Side-chain preferences of a nanobody against phosphoenolpyruvate--glycerone phosphotransferase

The target is phosphoenolpyruvate--glycerone phosphotransferase from Bacilli, possibly just one domain of it. The site combines a helical surface bearing phenylalanines and methionines with neighboring, more polar loops.

Target sequence: MSDLGIVIVSHSKGIASGIGDLLAEVAKDVAITSVGGHEDGGIGTSFDQVQMVVDQNPKSHLLAFFDLGSARMNLEMVADFTDKELSIMQVPIVEGAYTAAALIQAGVDKEAILQQLSELEIKK

Starting nanobody (VHH) sequence: EVQLVESGGGLVQPGRSLTLSCAASGFTGVFDNVGWYRQAPGKQRELVAAIGDVIAQYADSVKGRFTISRDNAKNSIYLQMNSLRPEDTALYYCAALASRVDADYWGQGTQVTVSS

All structures and binding effects here are computed, not measured. Numbering is sequential along each chain, with no antibody scheme. Each design mutates the incumbent, meaning the best design so far, and is compared with it.

1. Q57->K, in CDR2, is expected to make little difference, so the starting sequence remains the incumbent. Glutamine hydrogen-bonds to target Q51 and rests against Q51 and F81. Lysine loses the bond but keeps the packing and reaches target F47, which may be an even trade.

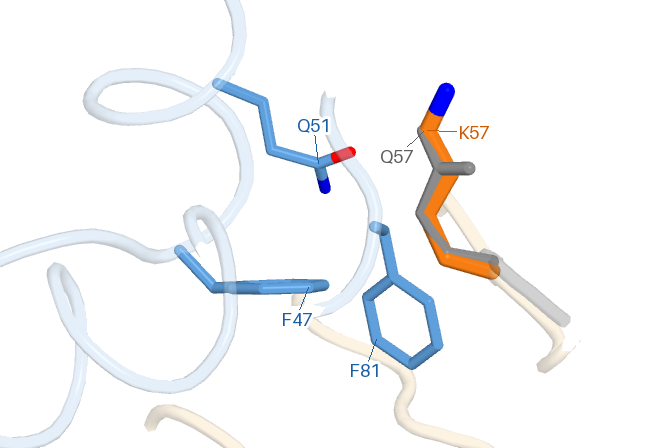
Q57->K beside target F47, Q51 and F81, with the old side chain gray, the new one orange and target residues blue. These views use one predicted model apiece and draw its polar contacts as dashes; the text goes by what most predictions agree on, which may be fewer bonds.

2. D102->K, in CDR3, is strongly disfavored by the calculation. Aspartate hydrogen-bonds to the backbone of target G69 and S70 and to the S70 side chain. The lysine variant cannot be placed reliably. Plausibly this spot wants a hydrogen-bond acceptor, which a lysine side chain lacks.

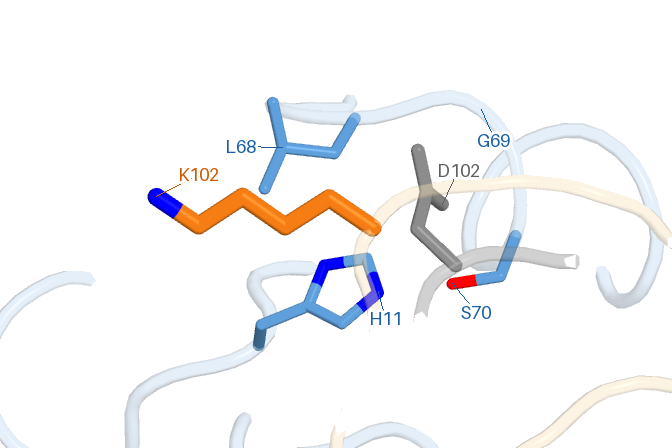
D102->K with target H11, L68, G69 and S70.

3. I55->H + L97->H, in CDR2 and CDR3, is expected to hurt. Binder H55 still contacts target D48, but its backbone hydrogen bond gives way to a side-chain one. Binder H97 keeps leucine's packing against target S70 and M73 and adds a bond to the S70 backbone. Elsewhere, bonds to target Q51 and G69 disappear. Neither mutation can be blamed alone.

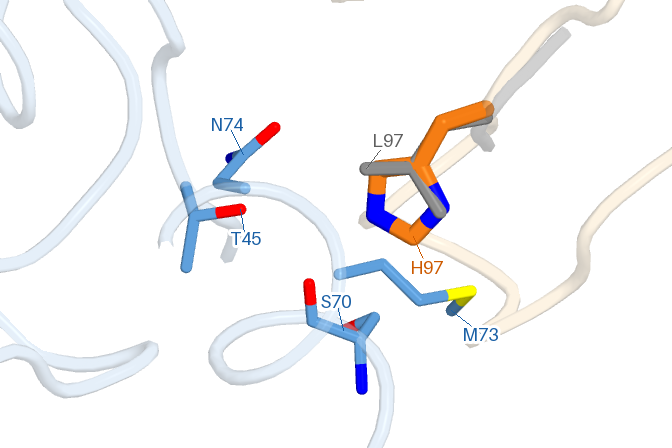
L97->H with target T45, S70, M73 and N74.

4. L97->Y is disfavored by the calculation. Tyrosine extends leucine's contacts to target A71 and N74 and hydrogen-bonds to H11 and the A71 backbone. However, binder D102 loses its bond to target G69, so the ring may gain its contacts at a neighbor's expense.

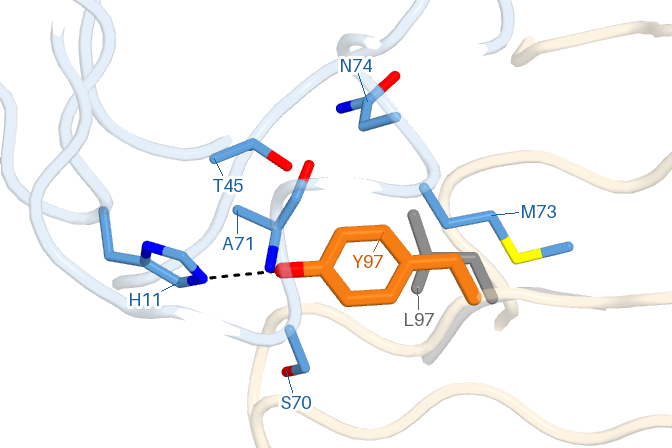
L97->Y among target H11, S70, A71, M73 and N74.

5. D32->H, in CDR1, is expected to hurt badly. Aspartate lies against target H38 and hydrogen-bonds to it, whereas histidine yields no dependable model of the complex. A compact carboxylate probably suits that histidine better than a second ring does.

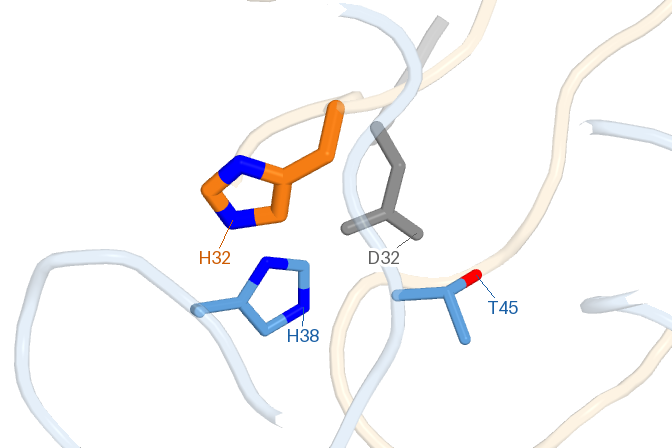
D32->H near target H38 and T45.

6. V54->N, in CDR2, is neutral in the calculation and is not kept. Both residues hydrogen-bond to target D48 through their own backbone, which likely explains why the swap matters so little.

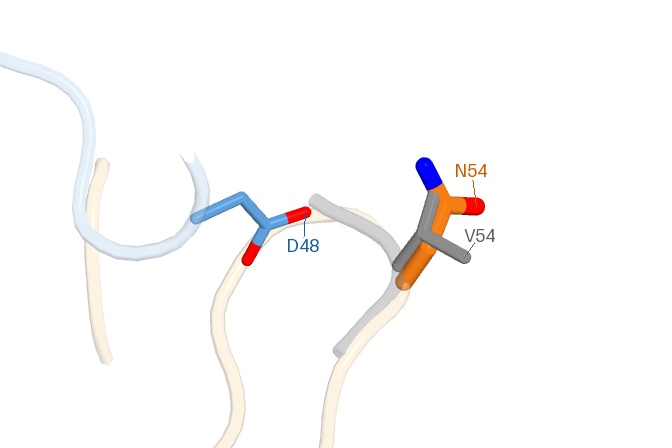
V54->N beside target D48.

7. G52->D + S99->N, in CDR2 and CDR3, is heavily disfavored. Glycine only grazes target F47 and D48. Serine fits against target G44 and T45 and hydrogen-bonds to H11, H38 and the T45 backbone. The variant has no trustworthy placement, and crowding at either position could be responsible.

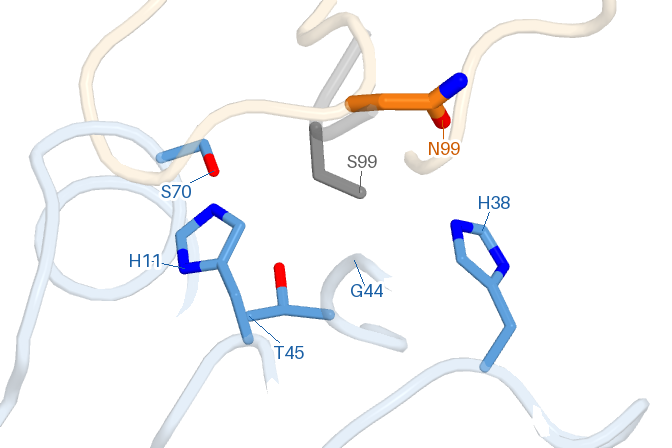
S99->N laid onto the incumbent's pose, with target H11, H38, G44, T45 and S70.

8. D53->I + D104->L, in CDR2 and CDR3, leaves the prediction about level, and the incumbent stays. Isoleucine removes a negative charge near target E39 and D48 while keeping the backbone bond to D48. Leucine leans on target M73 as aspartate does. Easing repulsion sounds useful, but the pair shows no net benefit.

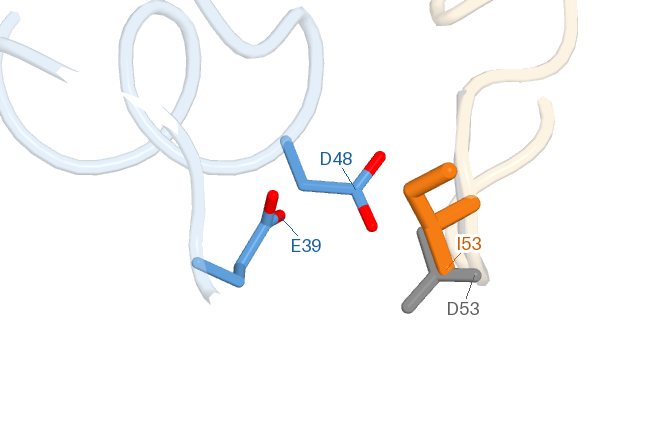
D53->I near target E39 and D48.

9. S99->L is expected to hurt greatly. Serine's close hydrogen-bonded fit against the target loops gives way to a complex that cannot be modelled with confidence. Leucine is bulkier and has no hydroxyl, and either difference could matter.

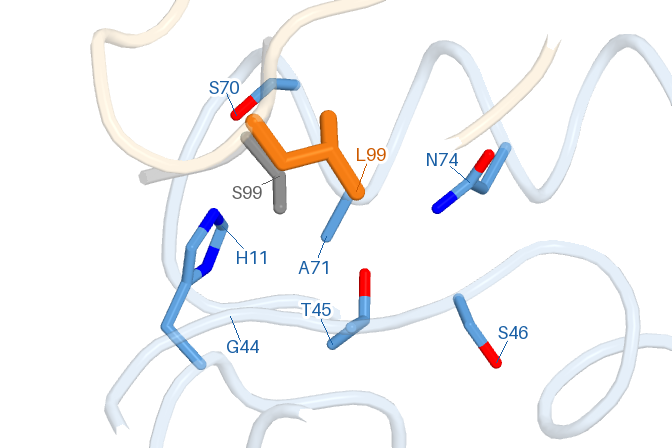
S99->L among target H11, G44, T45, S70 and N74.

10. Y58->G + D102->E, in CDR2 and CDR3, is neither favored nor disfavored, and is dropped. Binder position 58 only brushes target F81 with either residue. Glutamate preserves the bonds to target G69 and S70 and adds one to H11, while binder S99 loses its own bond to that histidine. A longer acceptor seems tolerable here.

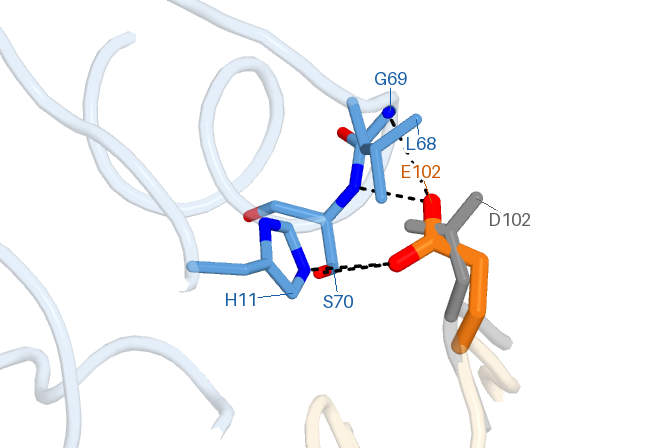
D102->E with target H11, L68, G69 and S70.

11. G52->E is strongly disfavored by the calculation. Glycine sits at the edge of contact with target F47 and D48, and glutamate leaves the binding geometry unresolved. There may be no room for a side chain, and charge repulsion from target D48 could add to the cost.

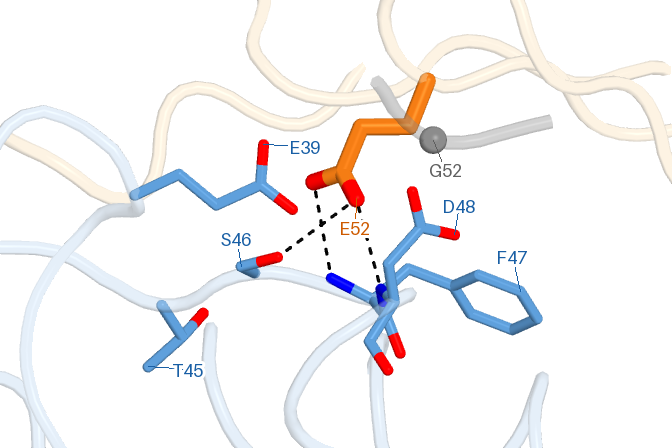
G52->E near target E39, T45, S46, F47 and D48.

12. V34->S + D102->N, in CDR1 and CDR3, is expected to help, and this design becomes the incumbent. Valine has no stable target contact, and serine only skims target M77. Asparagine retains the bonds to target G69 and S70 and adds packing against L68, so a negative charge appears unnecessary there. Which mutation supplies the gain is unresolved.

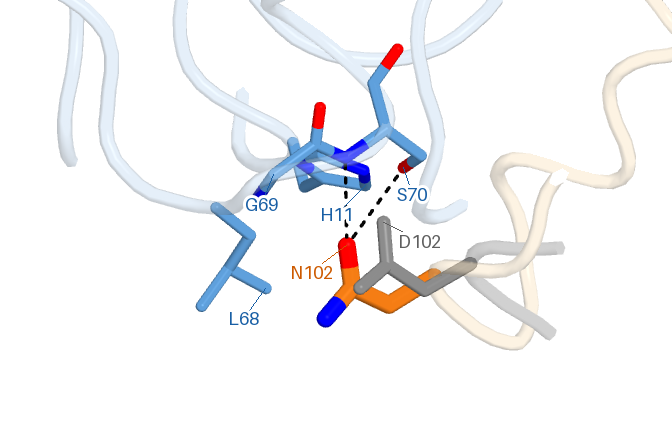
D102->N with target H11, L68, G69 and S70.

13. N33->Y, in CDR1, is expected to hurt severely. Asparagine nestles against target F47 and N74 and hydrogen-bonds to the latter. No reliable complex emerges with tyrosine, whose ring is probably too large for the space.

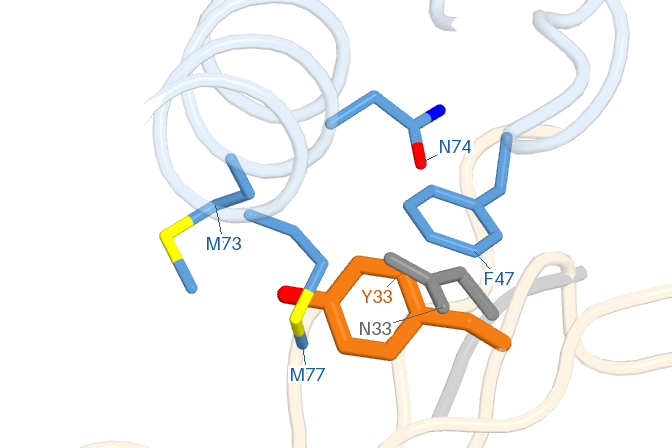
N33->Y among target F47, M73, N74 and M77.

14. D32->Y + L97->F is sharply disfavored. In the incumbent, aspartate bonds to target H38 and leucine lies against target S70, M73 and N74. The variant's placement is uncertain. The result agrees with the earlier costs of rings at each position, but cannot separate them.

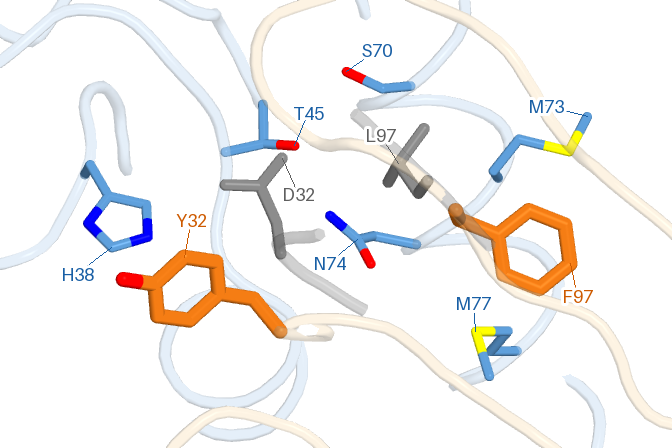
D32->Y + L97->F with target H38, S70, M73 and N74.

15. G52->N + N102->G is expected to hurt a great deal. It adds bulk beside target F47 and D48 and deletes the side chain that bonds to target G69 and S70. Either could explain why the nanobody finds no well-defined position.

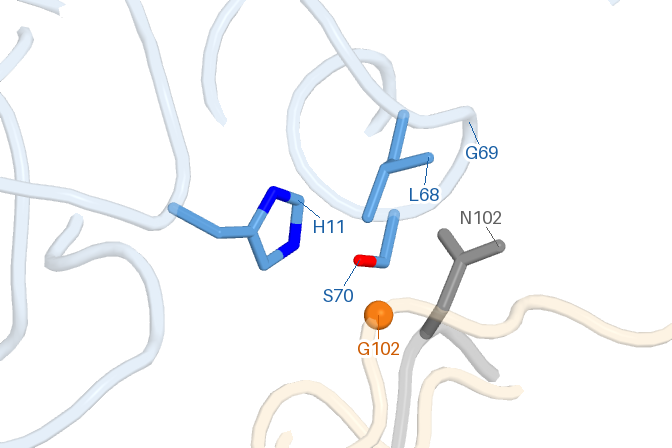
N102->G with target H11, L68, G69 and S70.

16. N33->T is favored by the calculation and joins S34 and N102 in the incumbent. Threonine keeps the hydrogen bond to target N74 and the contact with F47, and trades packing against N74 for M77. Its hydroxyl and methyl groups plausibly match this partly polar, partly greasy patch.

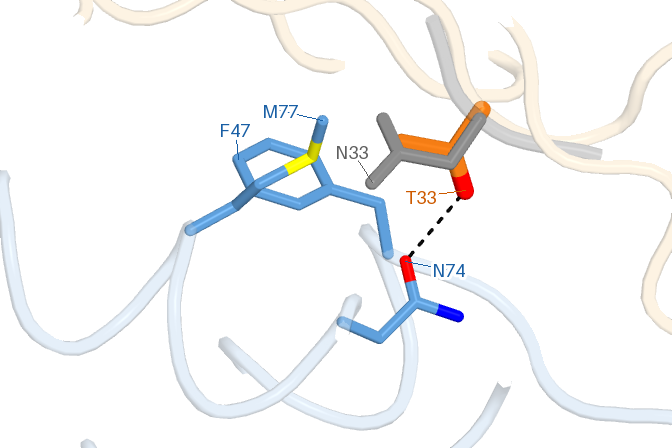
N33->T with target F47, N74 and M77.

17. A59->E + S99->N, in CDR2 and CDR3, is strongly disfavored. Binder position 59 hardly reaches target F81 either way. Asparagine keeps serine's bonds to target H11 and T45 and adds one to S70, but stops packing against T45. Binder L97 also loses target S70, and binder R100 loses target H38 and D40. The larger residue may displace CDR3, though the glutamate's share is unknown.

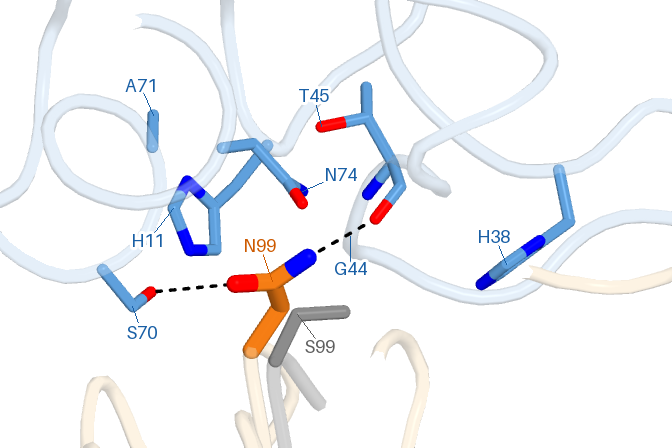
S99->N among target H11, H38, G44, T45 and S70.

18. L97->F + R100->K, both in CDR3, is expected to hurt badly. Phenylalanine keeps target M73 and reaches M77, but gives up S70 and N74. Arginine rests on target H38 and forms a salt bridge with D40, while lysine scarcely meets either despite its matching charge. Both losses may contribute.

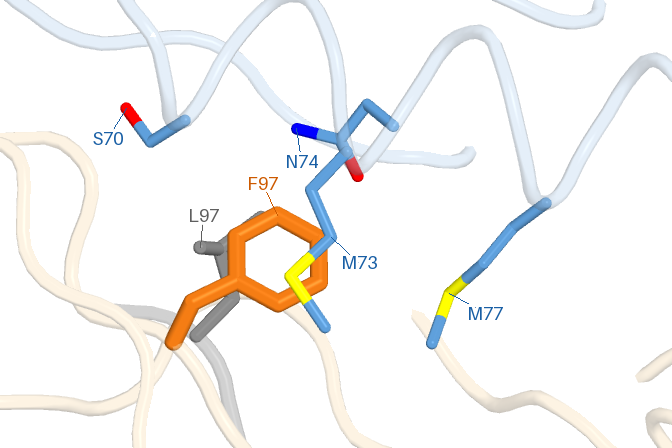
L97->F with target S70, M73, N74 and M77.

The best overall is design 16, carrying N33->T + V34->S + D102->N, and the calculation strongly favors it over the start with a confidently modelled interface.

Final sequence: EVQLVESGGGLVQPGRSLTLSCAASGFTGVFDTSGWYRQAPGKQRELVAAIGDVIAQYADSVKGRFTISRDNAKNSIYLQMNSLRPEDTALYYCAALASRVNADYWGQGTQVTVSS

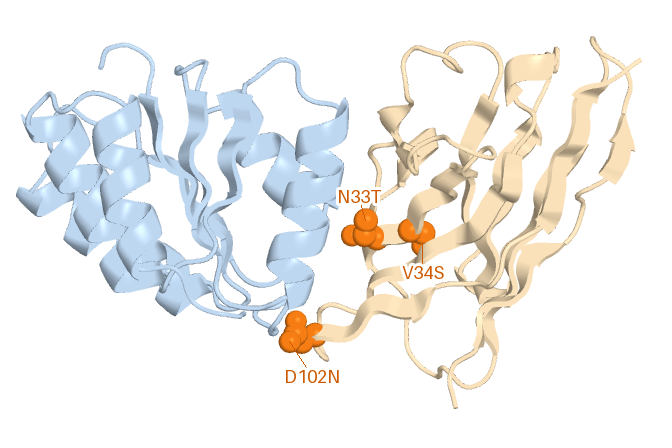
The final complex, with the target pale blue, the binder pale orange and side chains that differ from the start as orange spheres.

For this target, the predictions favor compact polar side chains at the close contacts. That means binder T33 against target F47, N74 and M77, binder S99 against target G44 and T45, and binder D32 beside target H38. Binder position 102 appears to need an acceptor for target G69 and S70, with asparagine preferred when accompanied by binder S34.

Around these, the modelled interface uses binder L97 on target S70, M73 and N74, and binder R100 on target H38 and D40. Binder Y37, L47, A50, Q57 and W106 cover the target's methionines and phenylalanines. Binder positions 53 to 55 hold target D48 through their backbone, and the side chains at 53 and 54 seem to allow some freedom.

On the binder, the predictions argue against rings at 32, 33 and 97, replacing G52, enlarging S99, and lysine at 102. They favor side chains that fit without disturbing their neighbors, even where a larger one would reach more of the target.